A nanobody against the manganese transport regulator, one mutation at a time

The target is the manganese transport regulator, a bacterial protein that senses manganese and controls the genes for its uptake. The binder is a nanobody, a single antibody domain that usually meets its target through three loops, CDR1, CDR2 and CDR3. Nothing here was measured at the bench: the structures and the verdicts on binding were all computed by a model. Residues are numbered sequentially along each chain.

Target sequence: MTGNKEDYLKIIYELGGESKKVSNKEIAEGLGISPPSVSEMVKKLLKEGYVEYTSYQGVSLTEAGLKEAMKIRKRHLLWEVFLAEKLGYDIEDIHEEAEKLEHITSPKLEEHLDRFLNYPEFCPHGSRIRFKEEEN
Starting binder sequence: QVQLVESGGGLVQAGGSLRLSCGASGTIISSAYIGWYRQASGKQRELVASIMVTGITKYADSVKGRFTISRDNAKNTVYLQMNSLKPEDTAVYYCKAITETFFGIYRYWGQGTQVTVSS

Predicted complex (target, then binder):
């Protein structure tokens, strides 16, 4: 999955797309991009089975889409912990760096990173890394 | 929506102590990075002390051993205990909160509280 698609799944999840429909306008505002660009990507995500579209309501994540969103979110937050606590990055810079790293993190690297950090509960900015559904 | 309110500043003699408080609406204090910054007249704002949600703290070298940052989630407040104050500690002290979502990070500043240390 490309990093651009992963960013869409992340934003849809953050907007509540696990349990409700999210409009293309909301997605465009969240990503800071044009509505036509959102429509084009949403069509790709729909075709690939990561989202569902409901007329007049918007899009929501499928089970596959949710799984991908949670995976990328966890990688992002683990990298923030590593950058801040082990490498001493400025708290202002870790988010942008983690955004780049999350898209290239393999399942093997994620597992080793998580273990190395001793399974952290929160990122340095206070986001919870493990929800009940993710803690299994 | 989020408002940070500093208190506890004032005039104190060298060698004295002050405790600054940073309060916020909602639960931001328990779920955010909190930092104390200071700006002396004619200088750039600098980090003094910070506390992560995980409890990890950082201190500027100039205040290590004299200042202690702490978080009280029950009172939704972060404190900066300042002991053995020196005239060089004179500045406006600001509380900053940083939170994160997938959208990015959000930064909130308080309005500042003046600390003046007389010799």
């Amino acid at each position: 999955m490309t990093g651009n698609k992963e960013d869409y799944l992340k934003i849809i999840y953050e907007l509540g797309g696990e349990s409700k429909k999210v409009s293309n306008k909301e997605i465009a505002e969240g990503l800071g991009i044009s509505p036509p660009s959102v429509s084009e990507m949403v069509k790709k995500l729909l075709k690939e089975g990561y989202v569902e579209y409901t007329s007049y309501q918007g899009v929501s994540l499928t089970e596959a889409g949710l799984k991908e969103a949670m995976k990328i979110r966890k990688r992002h937050l683990l990298w923030e912990v590593f950058l801040a606590e082990k490498l001493g990055y400025d708290i202002e810079d870790i988010h942008e760096e983690a955004e780049k790293l999350e898209h290239i993190t393999s399942p093997k690297l994620e597992e080793h990173l998580d273990r190395f950090l001793n399974y952290p509960e929160f990122c340095p900015h206070g986001s919870r890394i493990r929800f009940k559904e993710e803690e299994n | 929506q989020v408002q940070l309110v500093e208190s506890g500043g004032g005039l104190v003699q060298a060698g004295g102590s002050l405790r600054l408080s940073c309060g916020a609406s909602g639960t931001i204090i328990s779920s955010a990075y909190i930092g104390w910054y200071r700006q002396a007249s004619g200088k750039q704002r600098e980090l003094v002390a910070s506390i992560m949600v995980t409890g990890i703290t950082k201190y500027a070298d100039s205040v290590k051993g004299r200042f202690t940052i702490s978080r009280d989630n029950a009172k939704n407040t972060v404190y900066l205990q300042m002991n053995s104050l020196k005239p060089e500690d004179t500045a406006v002290y600001y509380c900053k909160a940083i939170t994160e979502t997938f959208f990015g990070i959000y930064r909130y500043w308080g309005q500042g509280t003046q600390v003046t240390v007389s010799s």

The site considered here is mostly helical. One part contains the target's Lys10, Ile11, Tyr13, Glu14, Ala69, Met70 and Arg73, a mixture of charged and greasy side chains. Another contains His76, His95 and Glu80, with Glu85 and Glu92 adding more negative charge. Loops complete the surface: Gly88 to Asp90 on one side, and Phe122 to Ser127, including Pro124 and His125, on the other. A binder therefore faces acids, histidines and some nonpolar patches.

The first mutant carried Tyr33Gln in CDR1, exchanging an aromatic ring for a flexible polar chain. The model could not place the starting binder reliably, so no contacts can be assigned to Tyr33. With Tyr33Gln, binding was predicted to weaken, and the starting design remained the current lead. The mutant could not be placed reliably either, so the contacts offer no explanation.

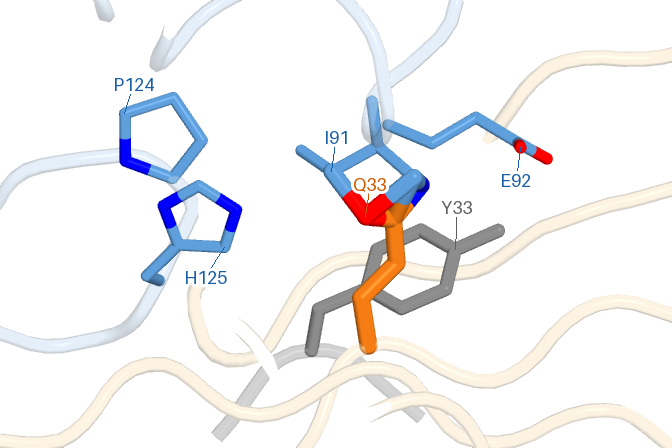
Close-up of Tyr33Gln, with the old side chain in gray, the new one in orange and the target's Ile91, Glu92, Pro124 and His125 in blue. Dashes in these pictures mark polar contacts in a single prediction; the description keeps to bonds found in a majority of the models.

The next mutant moved to CDR3 with Glu100Arg, which reverses a charge from negative to positive. The partners of Glu100 were equally uncertain at this stage. Under Glu100Arg, the interface with the target was predicted to become weaker, so the mutation was not carried forward. Without a dependable pose, any account based on charge would be guesswork.

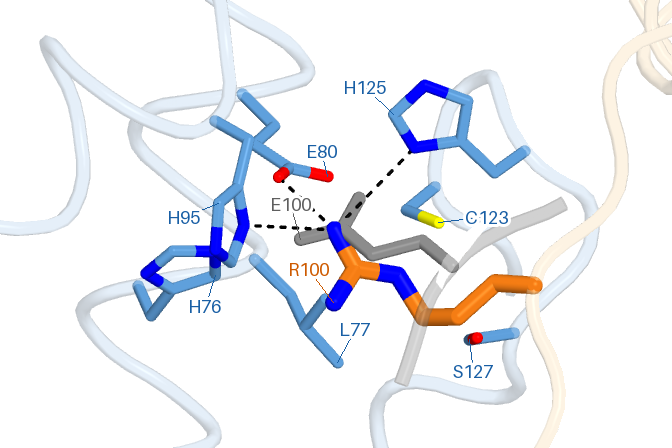
Close-up of Glu100Arg beside the target's His76, Leu77, Glu80, His95, Cys123, His125 and Ser127.

Two CDR3 mutations then came together: Phe103Leu, which replaces an aromatic side chain with a smaller aliphatic one, and Ile105His, which replaces an aliphatic side chain with a polar ring. Neither original residue had contacts that could be trusted. With Phe103Leu and Ile105His, the binder was expected to bind less tightly, and the current lead stayed as it was. The new residues had no reliable contacts, and the pair cannot be separated.

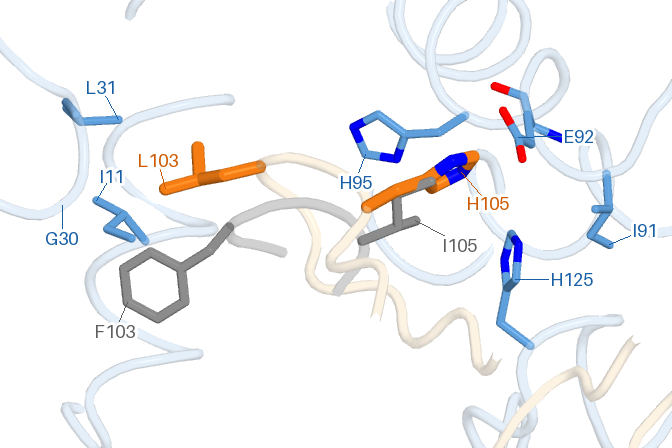
Close-up of Phe103Leu and Ile105His beside the target's Ile11, Gly30, Leu31, Ile91, Glu92, His95 and His125.

The following mutant carried Gly104Ser, also in CDR3. Glycine has no side chain to offer a partner, and its surroundings in the complex were still unclear. Under the Gly104Ser variant, interaction with the target was predicted to be favoured, and the mutant became the current lead. Ser104 now formed a hydrogen bond with the target's Glu14. A plausible reason is that serine's small hydroxyl supplied a polar partner for this acid where glycine had none.

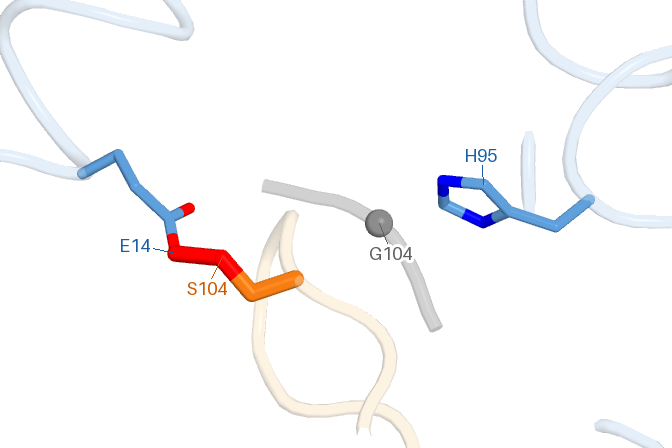
Close-up of Gly104Ser beside the target's Glu14 and His95.

With a usable pose, contacts could be compared. Phe103 in CDR3 packed against the target's Lys10, Tyr13, Ala69 and Arg73, while its backbone hydrogen-bonded to Glu14. The mutation was Phe103Trp, a change to a larger aromatic. With Phe103Trp, binding was predicted to hold steady, and the current lead was kept. Trp103 retained the backbone bond and all the packing except that on Tyr13. Exchanging one large aromatic for another probably preserved most of what this position contributed.

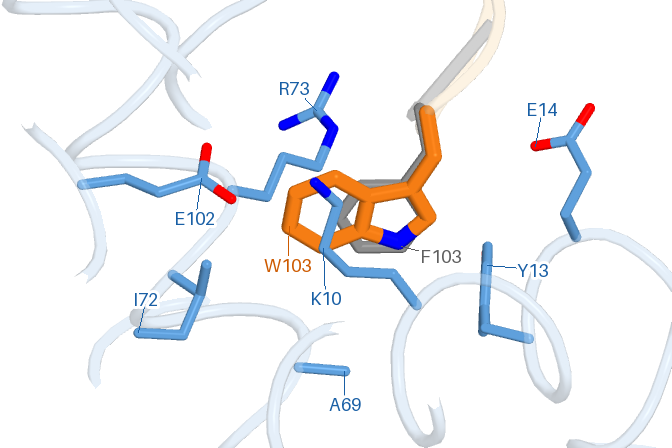
Close-up of Phe103Trp beside the target's Lys10, Tyr13, Glu14, Ala69, Ile72, Arg73 and Glu102.

Next came Ser104Arg, at the CDR3 position whose serine hydrogen-bonded to the target's Glu14. Under Ser104Arg, the interface with the target was predicted to become neither stronger nor weaker, so Ser104 stayed. Arg104 lost the hydrogen bond but lay against Glu14. Its positive charge near that acid may have made up for the missing bond.

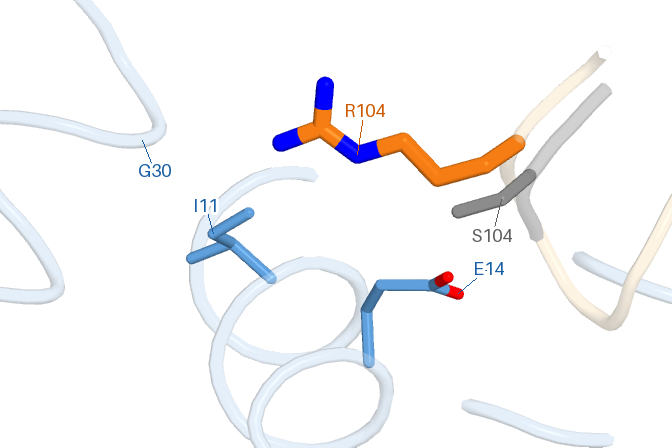
Close-up of Ser104Arg beside the target's Ile11, Glu14 and Gly30.

The next mutant paired two CDR2 mutations, Ser50Asp and Ile56Phe. Ser50 had no lasting contact with the target, while Ile56 packed against the target's Glu85. With Ser50Asp and Ile56Phe, the binder was expected to bind more tightly, and both mutations entered the current lead. Asp50 still had no steady partner, and Phe56 still packed on Glu85. The visible gains were elsewhere: Val53 packed on Pro124 and formed a backbone-to-backbone hydrogen bond with it, and Arg107 packed on Glu92, although Phe103 lost Ala69. These new contacts may account for the improvement, but the credit cannot be divided between the mutations.

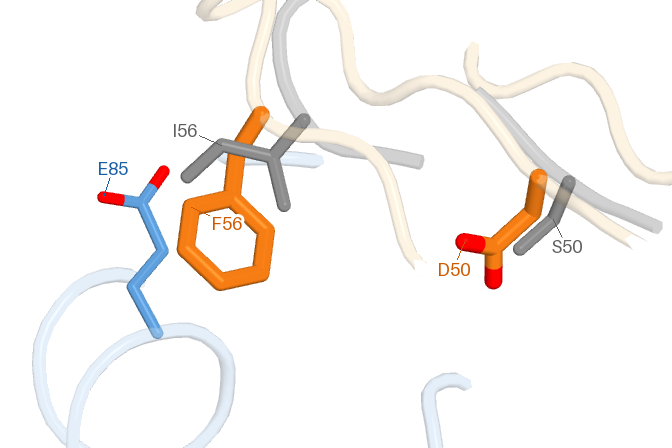
Close-up of Ser50Asp and Ile56Phe beside the target's Glu85.

Attention returned to Glu100 in CDR3, now well placed. Its side chain hydrogen-bonded to the target's His76, His95 and His125 and packed on His125; its backbone bonded to Ser127 and to the backbone of His125. It also sat near Glu80, a like charge. The mutation was Glu100Ser. Under the Glu100Ser variant, interaction with the target was predicted to be unaffected, and Glu100 was retained. Ser100 kept its packing on His125 and used its side chain to hydrogen-bond to Ser127, but the histidine bonds disappeared. Relief from the repulsion of Glu80 may have offset that loss.

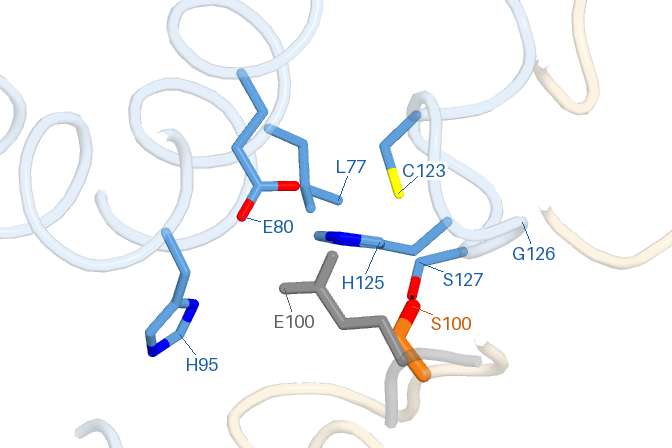
Close-up of Glu100Ser beside the target's Leu77, Glu80, His95, Cys123, His125, Gly126 and Ser127.

Another double mutant combined Ser31Gln in CDR1 with Thr101Ala in CDR3. Ser31 only grazed the target's His125 and Gly126, whereas the backbone of Thr101 hydrogen-bonded to Ser127. With Ser31Gln and Thr101Ala, binding was predicted to hold steady, and neither mutation was adopted. Gln31 made the same marginal contact, and Ala101 had no lasting one. The remaining contacts may have been enough to absorb the loss of a single backbone bond.

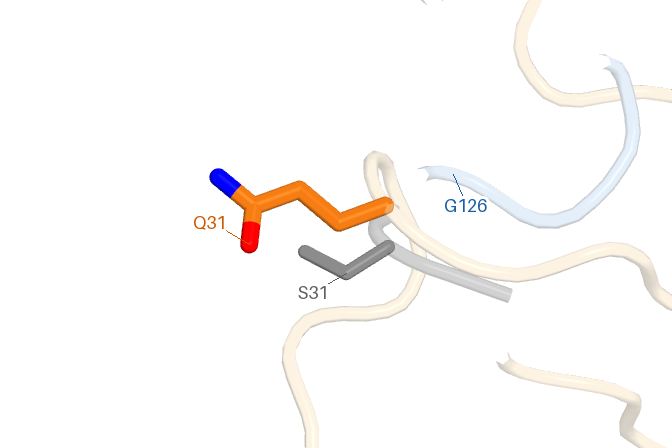
Close-up of Ser31Gln beside the target's Gly126.

Position 31 was then tested alone with Ser31Asn, starting from the same slight contact with the target's His125 and Gly126. Under Ser31Asn, the interface with the target was predicted to become neither stronger nor weaker, and the current lead was unchanged. Asn31 still only grazed those residues, while Phe103 lost its packing on Glu14. A polar side chain at the fringe of the interface probably has little influence on it.

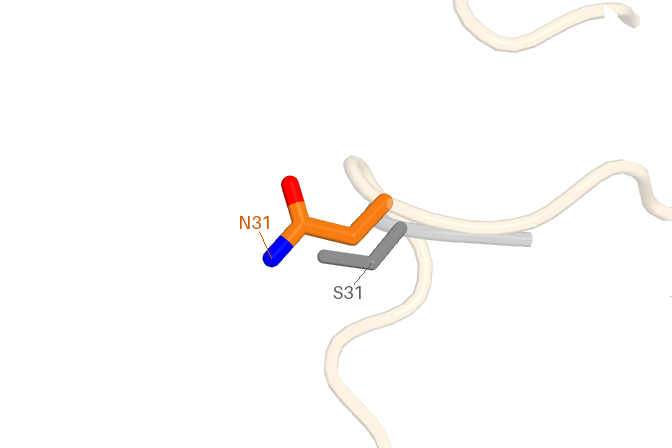
Close-up of Ser31Asn, where no target residue is close enough to be drawn.

The next pair was Phe56Tyr in CDR2 and Ser104Gly in CDR3. Phe56 packed on the target's Glu85, and Ser104 hydrogen-bonded to Glu14. With Phe56Tyr and Ser104Gly, the binder was expected to bind less tightly, so both original residues stayed. Tyr56 still packed on Glu85, but Gly104 had no steady contact, and Phe103 lost Lys10. The missing serine hydrogen bond is a likely contributor, though the pairing leaves the share of Phe56Tyr unknown.

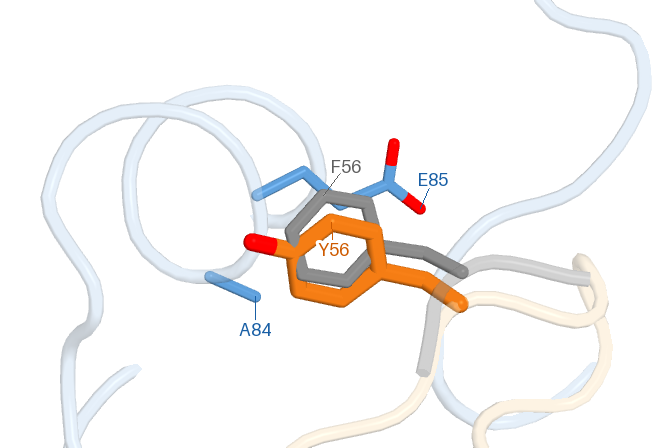
Close-up of Phe56Tyr beside the target's Ala84 and Glu85.

Met52 in CDR2 packed on the target's Ala84 and Pro124. The mutation was Met52Gln, similar in length but polar. Under the Met52Gln variant, interaction with the target was predicted to be disfavoured, and Met52 was kept. Gln52 still packed on Pro124 but lost Ala84. Around it, Val53 lost its packing on Pro124, Thr54 its hydrogen bond to Glu85, and Phe103 its packing on Glu14; Glu100 gained a side-chain bond to Ser127. A long polar chain may have fitted poorly here and unsettled its neighbours.

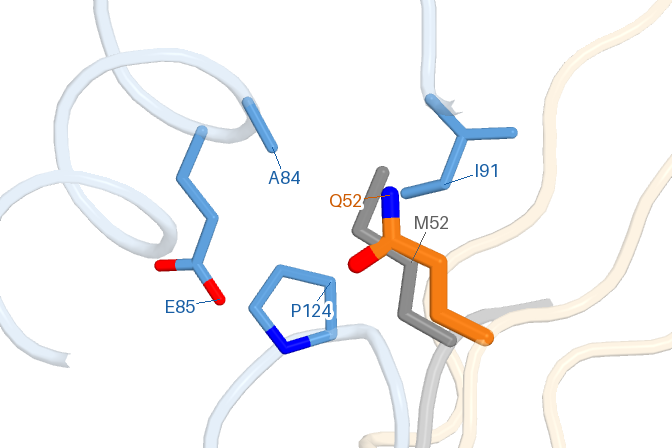
Close-up of Met52Gln beside the target's Ala84, Glu85, Ile91 and Pro124.

Phe103 was revisited with Phe103Val, a much smaller nonpolar side chain. In the current lead, Phe103 packed on the target's Lys10, Glu14 and Arg73. With Phe103Val, binding was predicted to improve, and valine entered the current lead. Val103 packed on Lys10, Ile11 and Glu14, while the backbones of Thr101 and Phe102 both gained hydrogen bonds to Arg73. The smaller side chain may have made room for those backbone contacts.

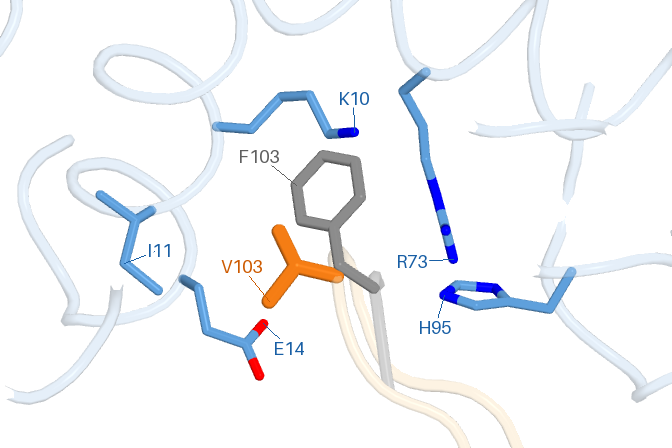
Close-up of Phe103Val beside the target's Lys10, Ile11, Glu14, Arg73 and His95.

The next mutant combined Val53Ser in CDR2 with Phe102His in CDR3. Val53 packed on the target's Phe122, Pro124 and Gly126 and shared a backbone-to-backbone bond with Pro124. Phe102 packed on Lys10, Tyr13, Glu14, Ala69, Met70 and Arg73, with backbone bonds to Glu14 and Arg73. Under Val53Ser and Phe102His, the interface with the target was predicted to become weaker, and neither was carried forward. Ser53 kept the Pro124 bond and its side chain reached the backbone of Cys123 and Gly126, but His102 packed only on Glu14. Thr101 also lost its bond to Arg73. The loss of nonpolar packing probably mattered, though the mutations were not tested apart.

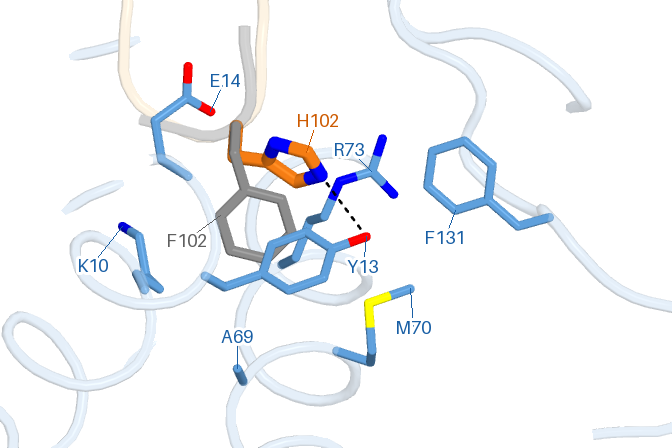
Close-up of Phe102His beside the target's Lys10, Tyr13, Glu14, Ala69, Met70, Arg73 and Phe131.

Two further mutations were Tyr33Gly in CDR1 and Met52Thr in CDR2. Tyr33 packed on the target's Ile91 and His125, and Met52 on Ala84 and Pro124. With Tyr33Gly and Met52Thr, the binder was expected to bind more tightly, and both joined the current lead. Gly33 made only glancing contacts, and Thr52 kept Pro124 alone. Leu47, a framework residue, now packed on Asp90, and Asp50 hydrogen-bonded to the backbone of Ile91, despite lying near the like charge of Asp90. Some contacts were lost: Val53 with Phe122, Lys58 with the backbone of Tyr89, and Thr101 with Arg73. Removing bulk may have let neighbouring residues come closer, but the two mutations share the credit.

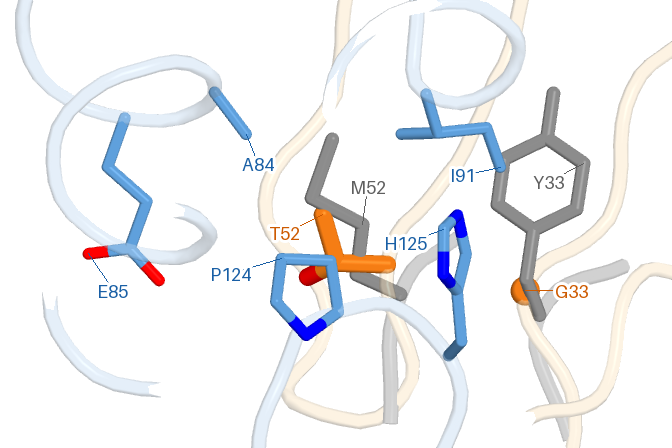
Close-up of Tyr33Gly and Met52Thr beside the target's Ala84, Glu85, Ile91, Pro124 and His125.

The last mutant paired Glu100Tyr with Arg107Lys, both in CDR3. Glu100 hydrogen-bonded to the target's His76, His95 and His125, packed on His125, and bonded to Ser127 through its backbone, with Glu80 still nearby. Arg107 packed on Glu92 and formed a salt bridge with it. Under the Glu100Tyr and Arg107Lys variant, interaction with the target was predicted to be disfavoured, and neither was adopted. Tyr100 packed on His95 and His125 and kept the Ser127 bond, but Lys107 only skimmed Glu92. Tyr37 gained a bond to Glu92, and Thr52 packed on Ile91. Loss of the salt bridge may have contributed, but the pair leaves this unresolved.

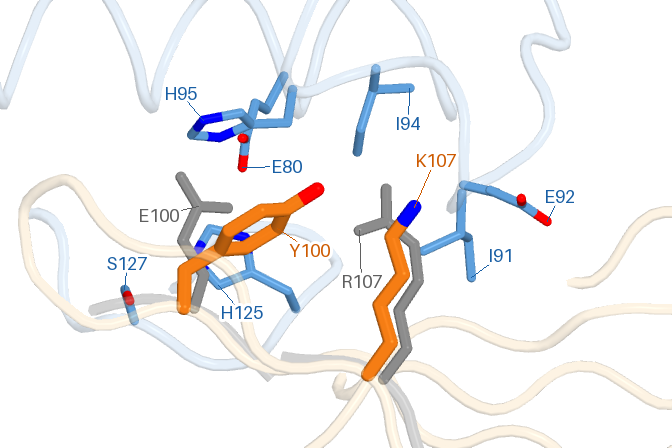
Close-up of Glu100Tyr and Arg107Lys beside the target's Glu80, Ile91, Glu92, Ile94, His95, His125 and Ser127.

The overall best was therefore the mutant that added Tyr33Gly and Met52Thr to Gly104Ser, Ser50Asp, Ile56Phe and Phe103Val. It was predicted to be a far better binder than the starting design, with a confidently modelled interface.

Final binder sequence: QVQLVESGGGLVQAGGSLRLSCGASGTIISSAGIGWYRQASGKQRELVADITVTGFTKYADSVKGRFTISRDNAKNTVYLQMNSLKPEDTAVYYCKAITETFVSIYRYWGQGTQVTVSS

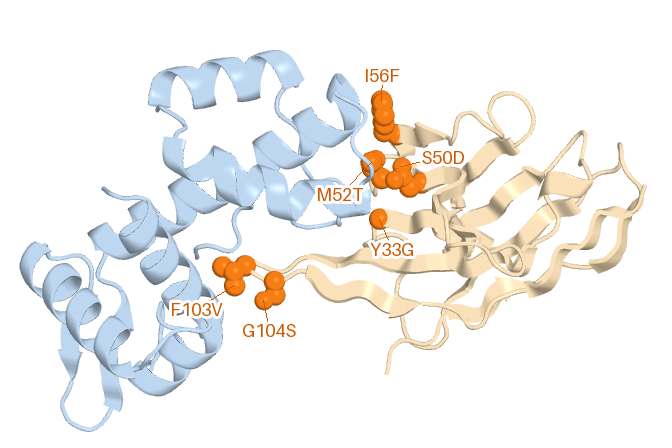
The whole final complex, with the target in pale blue, the binder in pale orange and the side chains that differ from the start shown as orange spheres.

For this target, the predictions favor a binder that works mainly through CDR3 and CDR2. In CDR3, they favor an aromatic Phe102 over the patch formed by Lys10, Tyr13, Ala69 and Arg73, with a compact nonpolar valine beside it at 103. Serine at 104 was favoured over glycine when tested alone, and arginine did equally well, although the final model shows no lasting contact there. Glu100 suits the histidines, yet serine matched it. Positive residues suit the acidic side: Lys96 and Arg107 form salt bridges with Glu92, as does Lys58 in CDR2 with Asp90.

In CDR2, Val53 lies along Pro124, His125 and Gly126, and Phe56 packs on Glu85. Asp50 bonds to the backbone of Ile91, though close to a like charge. Small residues at 33 and 52 were favoured together, so their separate effects remain open. Position 31 tolerated polar changes. The predictions advise against glutamine at 52. More tentatively, because the mutations came in pairs, they caution against replacing Phe102 with histidine or Val53 with serine, and against giving up the salt bridge of Arg107.